# Design review: a nanobody against a ParB N-terminal domain-containing protein

The target was a ParB N-terminal domain-containing protein from Pseudomonadota.

Target sequence: MTKILTNYSILKLPVSQLRPSEKINVEAARMLAKTIAEKGKWIQPILVENRHRVIMDGHHRHFCATLLGLSFIPCVLLSYGDPNLDVTYWSDSAPVAVDQIIQAGLSGELMKLKTTRHRLQVPLPTCSVDLDDLR

Starting nanobody, numbered sequentially along the chain: QVQLVEYGGGSVQAGGYLRLSCVASGSIYSLDLIGWYRQAPGKERELVASILSSGSPGYADSVKGRFTISRDNAKNTVYLQMNSLKPEDTAVYYCAAITESGRFIGYWGQGTQVTVSS

Structure prediction before any mutation:
Amino acid sequence: MTKILTNYSILKLPVSQLRPSEKINVEAARMLAKTIAEKGKWIQPILVENRHRVIMDGHHRHFCATLLGLSFIPCVLLSYGDPNLDVTYWSDSAPVAVDQIIQAGLSGELMKLKTTRHRLQVPLPTCSVDLDDLR
Amino acid sequence: QVQLVEYGGGSVQAGGYLRLSCVASGSIYSLDLIGWYRQAPGKERELVASILSSGSPGYADSVKGRFTISRDNAKNTVYLQMNSLKPEDTAVYYCAAITESGRFIGYWGQGTQVTVSS
Repeated sequence: MTKILTNYSILKLPVSQLRPSEKINVEAARMLAKTIAEKGKWIQPILVENRHRVIMDGHHRHFCATLLGLSFIPCVLLSYGDPNLDVTYWSDSAPVAVDQIIQAGLSGELMKLKTTRHRLQVPLPTCSVDLDDLR
Repeated sequence: QVQLVEYGGGSVQAGGYLRLSCVASGSIYSLDLIGWYRQAPGKERELVASILSSGSPGYADSVKGRFTISRDNAKNTVYLQMNSLKPEDTAVYYCAAITESGRFIGYWGQGTQVTVSS
């Protein structure tokens, strides 16, 4: 069996430490930020690479946190070596070169919107964190 | 490396108007979003208005119809025109931006004080 049962911890990480690797739809993110603010709670942690803090999944939510002036985001730290993590290109579902993702995050030369797809093959934990606790 | 500085605060009577300026030390073409925030004493900082690189504005419900955000790319400046001011608009106002790489530019320090007396 290649699937490993693992309990993933949610950590509050400083927004400023997180490095996007992909461009977003800025208008969509502005609309999402309004929804998050109206609900007053953060529900889904974002996926972050554990060594360089490069965002794997949750780029729009990261932009929302920045726009809302939050100091922290609930995150799950992952390694690209995690057997539960599947990473493919959106375009053809081919395996992706991890170094491309890391280099985009380190350089700030972002890849296009929806270039890579990160799927955790087990349920991601959810949270219900008041936005006031993320300020 | 762009820095943003706020200008234009002051004291006015209720019903009055002010225009705030957010002046950048460099080009604002690469900024995906520029926003005005405010913080009243003892309250949380809130986004008041934002403008995208496309020129598309957005406003908090509390200021819609009274405030107008605009940008002048040639002057590297973003304006917040505040009309029909109310005592509850009293706050320190800050401008901040988000770059194309998702990086925050801004500083929650001095800002510019707006005081609206009844």

All structures and outcomes described here were predicted by a model, and none was measured in an experiment.

## 1. Positions 51, 59 and 101

The first variant changed the binder's I to E at position 51 and Y to W at position 59, both in CDR2, and S to M at position 101 in CDR3. The starting design served as the reference, the best design so far, and had no reliable placement on the target, so these residues had no known contacts.

Binding was expected to be weaker than the reference's. The variant could not be placed reliably either, leaving no contacts to explain the decline.

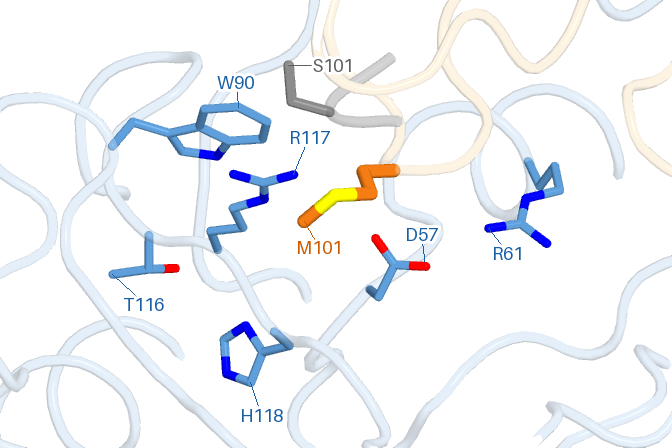
S to M at position 101 near target W90, R117 and H118, with the old binder overlaid on the new pose, the old side chain gray, the new one orange and target residues blue. Each close-up shows one of several predicted models, with close polar atoms joined by dashes; the description keeps to bonds found in a majority of the models.

## 2. Positions 33, 101 and 104

Next came L to F at position 33 in CDR1, with S to D at position 101 and F to W at position 104 in CDR3. None of the old residues had an identifiable partner.

Together, these edits tended to worsen predicted binding. The binding mode stayed uncertain, and no single edit could be blamed.

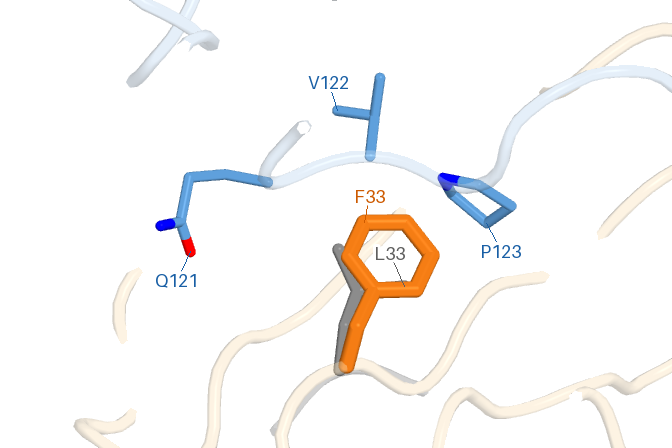
L to F at position 33 near target Q121, V122 and P123, with the old binder overlaid on the new pose.

## 3. Position 57

This variant changed P to T at position 57 in CDR2, where the proline had no established contact.

The edit was expected to weaken binding, and the variant was discarded. Threonine allows more backbone freedom than proline, but without a dependable complex the cause remained unknown.

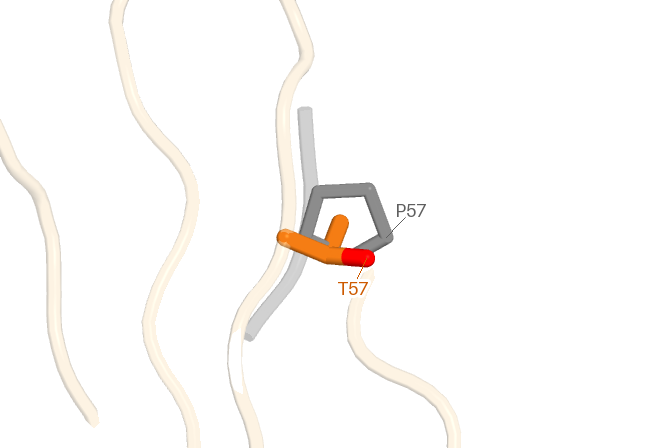
P to T at position 57, with the old binder overlaid on the new pose and no target residue close enough to draw.

## 4. Positions 33, 56 and 98

The edits were L to E at position 33, S to G at position 56 and I to E at position 98, one in each CDR. What the old residues touched was unknown.

Relative to the reference, predicted binding deteriorated. Hydrophobic side chains had given way to acidic ones, but no credible pose emerged to show whether that mattered.

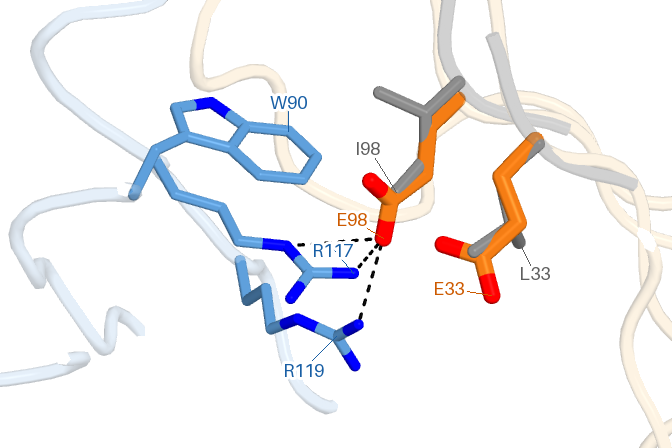
I to E at position 98 and L to E at position 33 near target W90, R117 and R119, with the old binder overlaid on the new pose.

## 5. Positions 100, 103 and 104

This variant made three edits in CDR3: E to Q at position 100, R to G at position 103 and F to Y at position 104. Again, the old residues had no defined contacts.

Compared with the reference, it was predicted to enhance affinity greatly, and it became the new reference.

The binder now had a well-defined pose. Its Q100 lay against target K23 and I24 and hydrogen-bonded to the backbone of I24. Binder Y104 nestled among target P20, I24, H62, F63 and L110 and hydrogen-bonded to the backbone of target E22. Binder G103 only grazed target P20, G108 and L110.

Tyrosine plausibly suited this site by pairing a ring for the largely nonpolar surface with a hydroxyl for the exposed backbone, while glycine may have made room. Because the edits came together, none could take the credit alone.

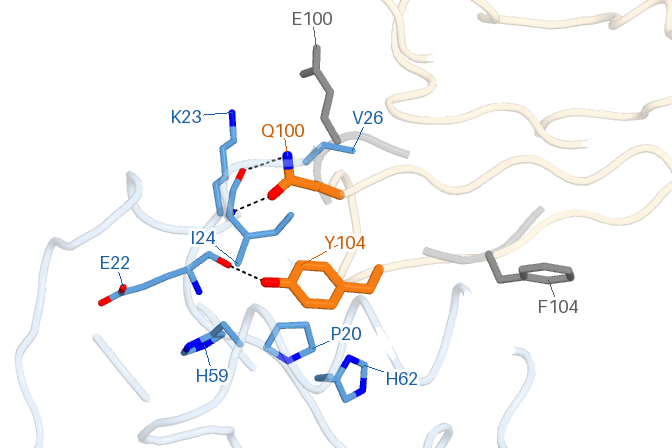
F to Y at position 104 and E to Q at position 100 near target P20, E22, K23, I24 and H62, with the old binder overlaid on the new pose.

## 6. Position 100

The edit was Q to F at position 100 in CDR3. The glutamine had rested on target K23 and I24 and formed a hydrogen bond with the I24 backbone.

Binding was expected to be far weaker than the reference's, so Q100 stayed. The model could no longer place the binder with confidence. Phenylalanine is bulkier and cannot replace the amide's hydrogen bond, which suggested that nonpolar contact was not enough here.

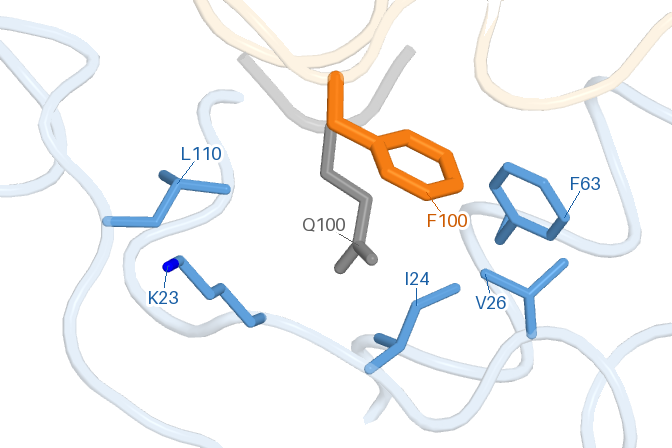
Q to F at position 100 near target K23, I24, V26 and F63.

## 7. Positions 32, 50 and 103

This variant combined D to E at position 32 in CDR1, S to N at position 50 in CDR2 and G to R at position 103 in CDR3. Binder D32 had leaned on target V26, and binder S50 had hydrogen-bonded to target R30 through both side chain and backbone. Binder G103 had brushed target P20, G108 and L110.

The combination tended to worsen predicted binding sharply, and the pose became uncertain. Every edit enlarged a residue at the interface, so crowding was a reasonable guess. The return of the starting arginine was a suspect, but it was not tested alone.

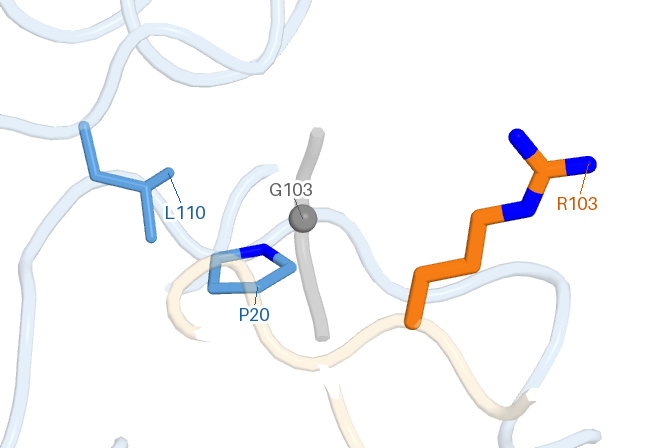
G to R at position 103 near target P20 and L110, with the variant overlaid on the reference pose.

## 8. Position 58

The edit was G to D at position 58 in CDR2, where the glycine had made only glancing contact with target R30.

It was expected to weaken binding severely, and no trustworthy pose remained. An acid beside an arginine can look attractive, but a salt bridge needs space and suitable geometry. This position may have required glycine's small size or backbone flexibility.

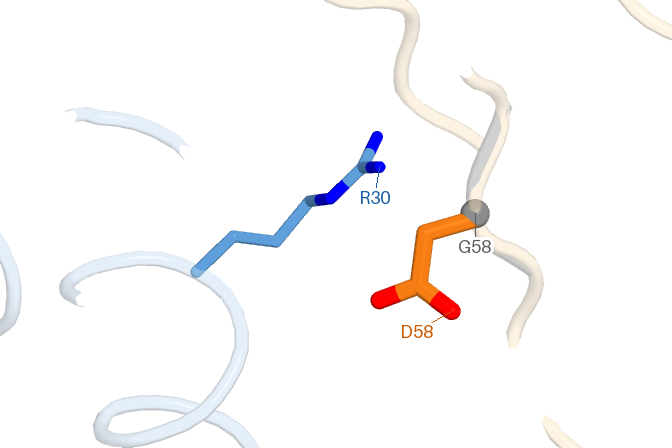
G to D at position 58 near target R30, with the variant overlaid on the reference pose.

## 9. Position 101

Here S was changed to P at position 101 in CDR3. The serine had no consistent contact with the target.

Relative to the reference, predicted binding deteriorated greatly, and the binder lost its defined placement. The serine's contacts could not explain this. Proline restricts the backbone and removes its NH group, so it may have distorted the loop presenting binder Q100 and Y104.

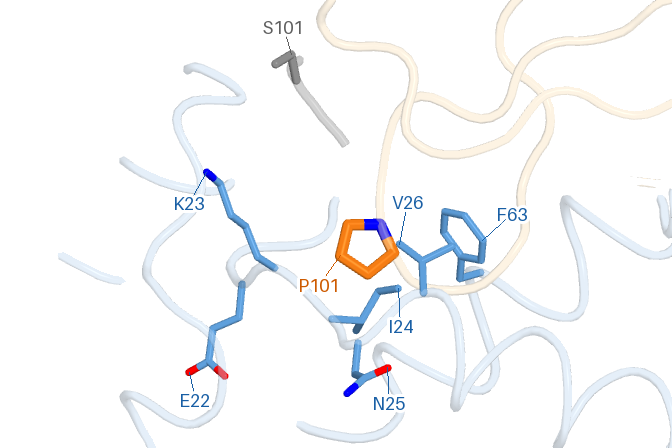
S to P at position 101 near target K23, I24, N25 and V26, with the variant overlaid on the reference pose.

## 10. Position 52, glutamine

This variant changed L to Q at position 52 in CDR2. The leucine had sat against V26, E27 and R30 on a target helix.

Compared with the reference, the edit was predicted to reduce affinity greatly, and the complex was no longer well defined. Leucine probably covered the target's valine and the nonpolar stems of its charged neighbors, a surface poorly suited to a polar amide.

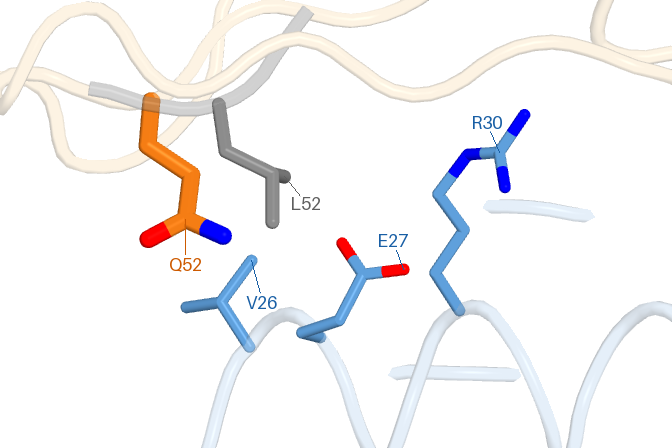
L to Q at position 52 near target V26, E27 and R30.

## 11. Position 52, isoleucine

The same leucine, in contact with target V26, E27 and R30, was next changed from L to I at position 52.

Binding was expected to be on par with the reference's, and L52 was retained. Isoleucine kept contact with target V26 and E27 but not R30. Taken with the glutamine variant, this suggested that hydrophobic character mattered more than exact shape.

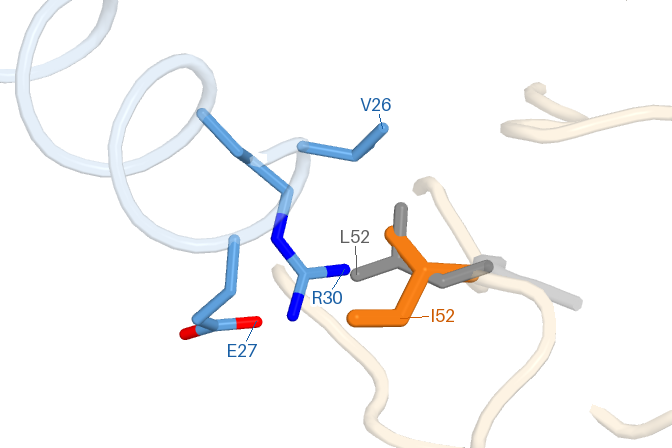
L to I at position 52 near target V26, E27 and R30.

## 12. Position 104

The edit was Y to D at position 104 in CDR3. The tyrosine had been surrounded by target P20, I24, H62, F63 and L110, with a hydrogen bond to the backbone of target E22.

This tended to worsen predicted binding drastically and left no convincing pose. Aspartate was probably too short to fill the site or reach the same backbone, and it would have brought a charge into mostly nonpolar surroundings.

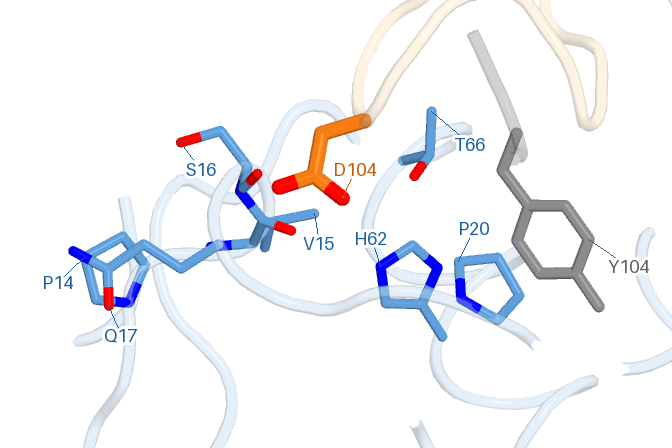
Y to D at position 104 near target P20, H62 and T66, with the variant overlaid on the reference pose.

## 13. Position 50

This variant changed S to D at position 50 in CDR2. The serine's side chain and backbone had both hydrogen-bonded to target R30.

The edit was expected to weaken binding, so S50 stayed. The aspartate did form a salt bridge with target R30. However, binder S56 lost its hydrogen bond to target E27, and the binder's framework residues E44 and L47 lost contact with target R135 and L67, respectively. The new charge pair may have shifted the binder at a cost greater than its benefit.

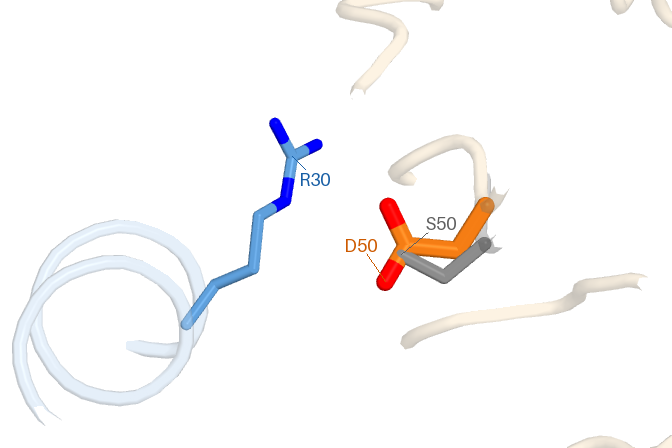
S to D at position 50 near target R30.

## 14. Position 33

The edit was L to F at position 33 in CDR1, where the leucine had touched target V26 and L67.

Relative to the reference, predicted binding improved, and this variant became the reference.

The phenylalanine lay against target R30, F63 and L67. Its larger ring probably covered this hydrophobic patch more fully, outweighing the loss of binder L47's contact with target L67 and of binder S50's backbone hydrogen bond to target R30. The same edit had been part of the weaker second variant, but with different accompanying edits and no settled pose.

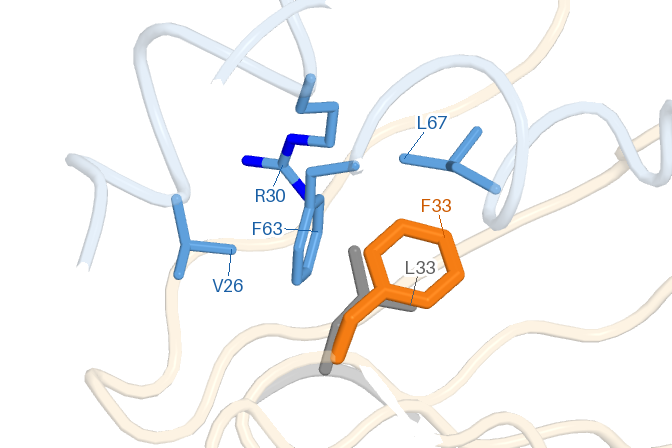
L to F at position 33 near target V26, R30, F63 and L67.

## 15. Positions 29, 57 and 101

This variant combined Y to S at position 29 in CDR1, P to T at position 57 in CDR2 and S to P at position 101 in CDR3. Binder Y29 had no lasting contact, the backbone of binder P57 had hydrogen-bonded to target R30, and binder S101 had skimmed target G108.

Compared with the reference, the set was predicted to reduce affinity greatly, and the pose became unreliable. Proline at 101 had been very damaging alone and might have been enough here, although the other edits could have contributed.

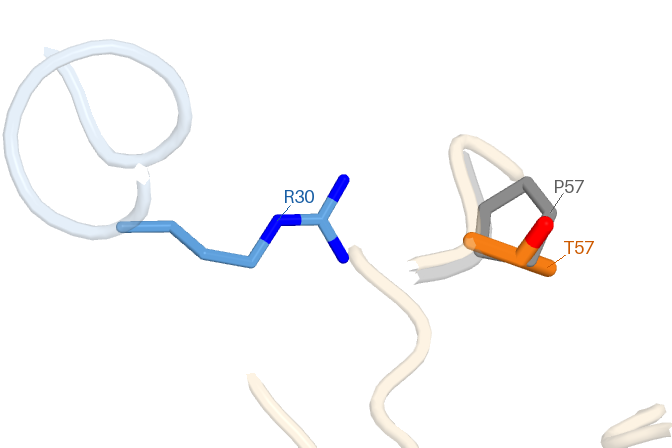
P to T at position 57 near target R30, with the variant overlaid on the reference pose.

## 16. Position 106, alanine

The edit was G to A at position 106 in CDR3. The glycine had only just reached target T66.

Binding was expected to be stronger than the reference's, and the variant became the new reference. Alanine touched target T66 just as lightly, so the contacts did not explain the gain. Its methyl group may have steadied the loop while remaining small enough to fit.

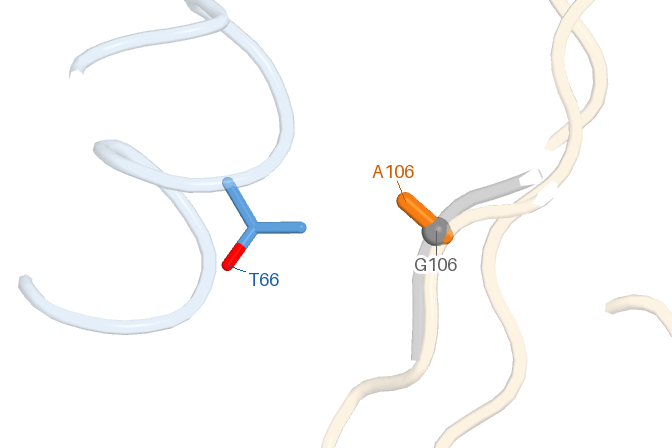
G to A at position 106 near target T66.

## 17. Position 106, tyrosine

This variant changed A to Y at position 106, where the alanine had been in faint contact with target T66.

The edit tended to worsen predicted binding greatly, so A106 stayed. The tyrosine pressed against target T66 and hydrogen-bonded to it, and binder G103 gained a backbone hydrogen bond with target G108. However, binder I98 lost contact with target L67, and binder Y104 with target H59. The large ring probably displaced CDR3 from more valuable positions.

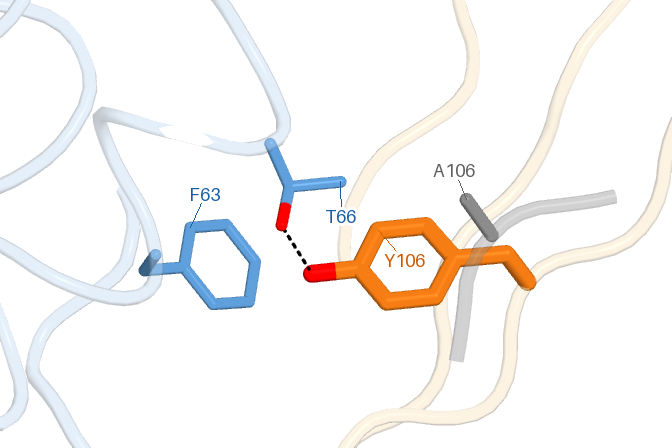
A to Y at position 106 near target F63 and T66.

## The final design

The best design was variant 16, predicted to bind far better than the start and with a confidently modelled interface. It carried L to F at position 33, E to Q at position 100, R to G at position 103, F to Y at position 104 and G to A at position 106.

Final sequence: QVQLVEYGGGSVQAGGYLRLSCVASGSIYSLDFIGWYRQAPGKERELVASILSSGSPGYADSVKGRFTISRDNAKNTVYLQMNSLKPEDTAVYYCAAITQSGGYIAYWGQGTQVTVSS

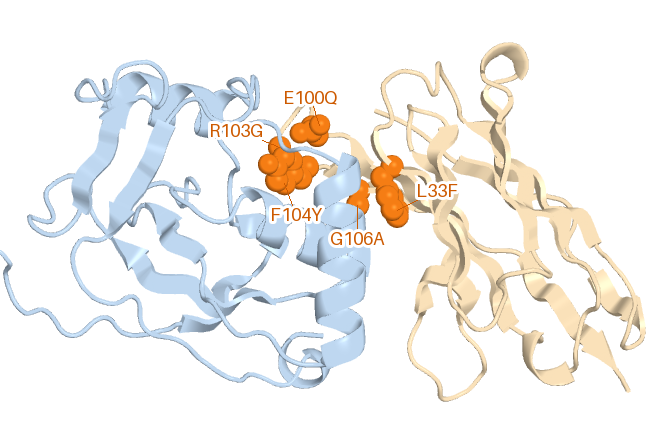
The whole final complex, with the target pale blue, the binder pale orange and side chains that differ from the start as orange spheres.

## What this target wants from a binder

The predictions favored a CDR3 that combined nonpolar contact with hydrogen bonds to the target's loop backbone. Tyrosine at binder position 104 fitted among target P20, I24, H59, H62, F63 and L110 and bonded to E22. A neutral amide at binder position 100 bonded to target I24, and the backbone of binder G102 paired with that of target G108.

On the target's helices, the predictions favored hydrophobic side chains. Binder F33 and I98 covered target F63 and L67, while leucine or isoleucine at binder position 52 covered target V26 and E27. Target R30 was better served by neutral hydrogen bonds, from binder S50, S56 and the P57 backbone, than by the nearby aspartates that were tried. Framework contacts, never tested by editing, completed the interface: binder Y37 with the backbone of target L67, binder E44 with target R135, and a salt bridge from binder D61 to target K34.

Small residues were favored at binder positions 58 and 106, and less certainly at 103. The predictions argued against aspartate at 50, 58 or 104, glutamine at 52, phenylalanine at 100, proline at 101 and tyrosine at 106. They also disfavored gaining a salt bridge or hydrogen bond at the expense of existing contacts elsewhere.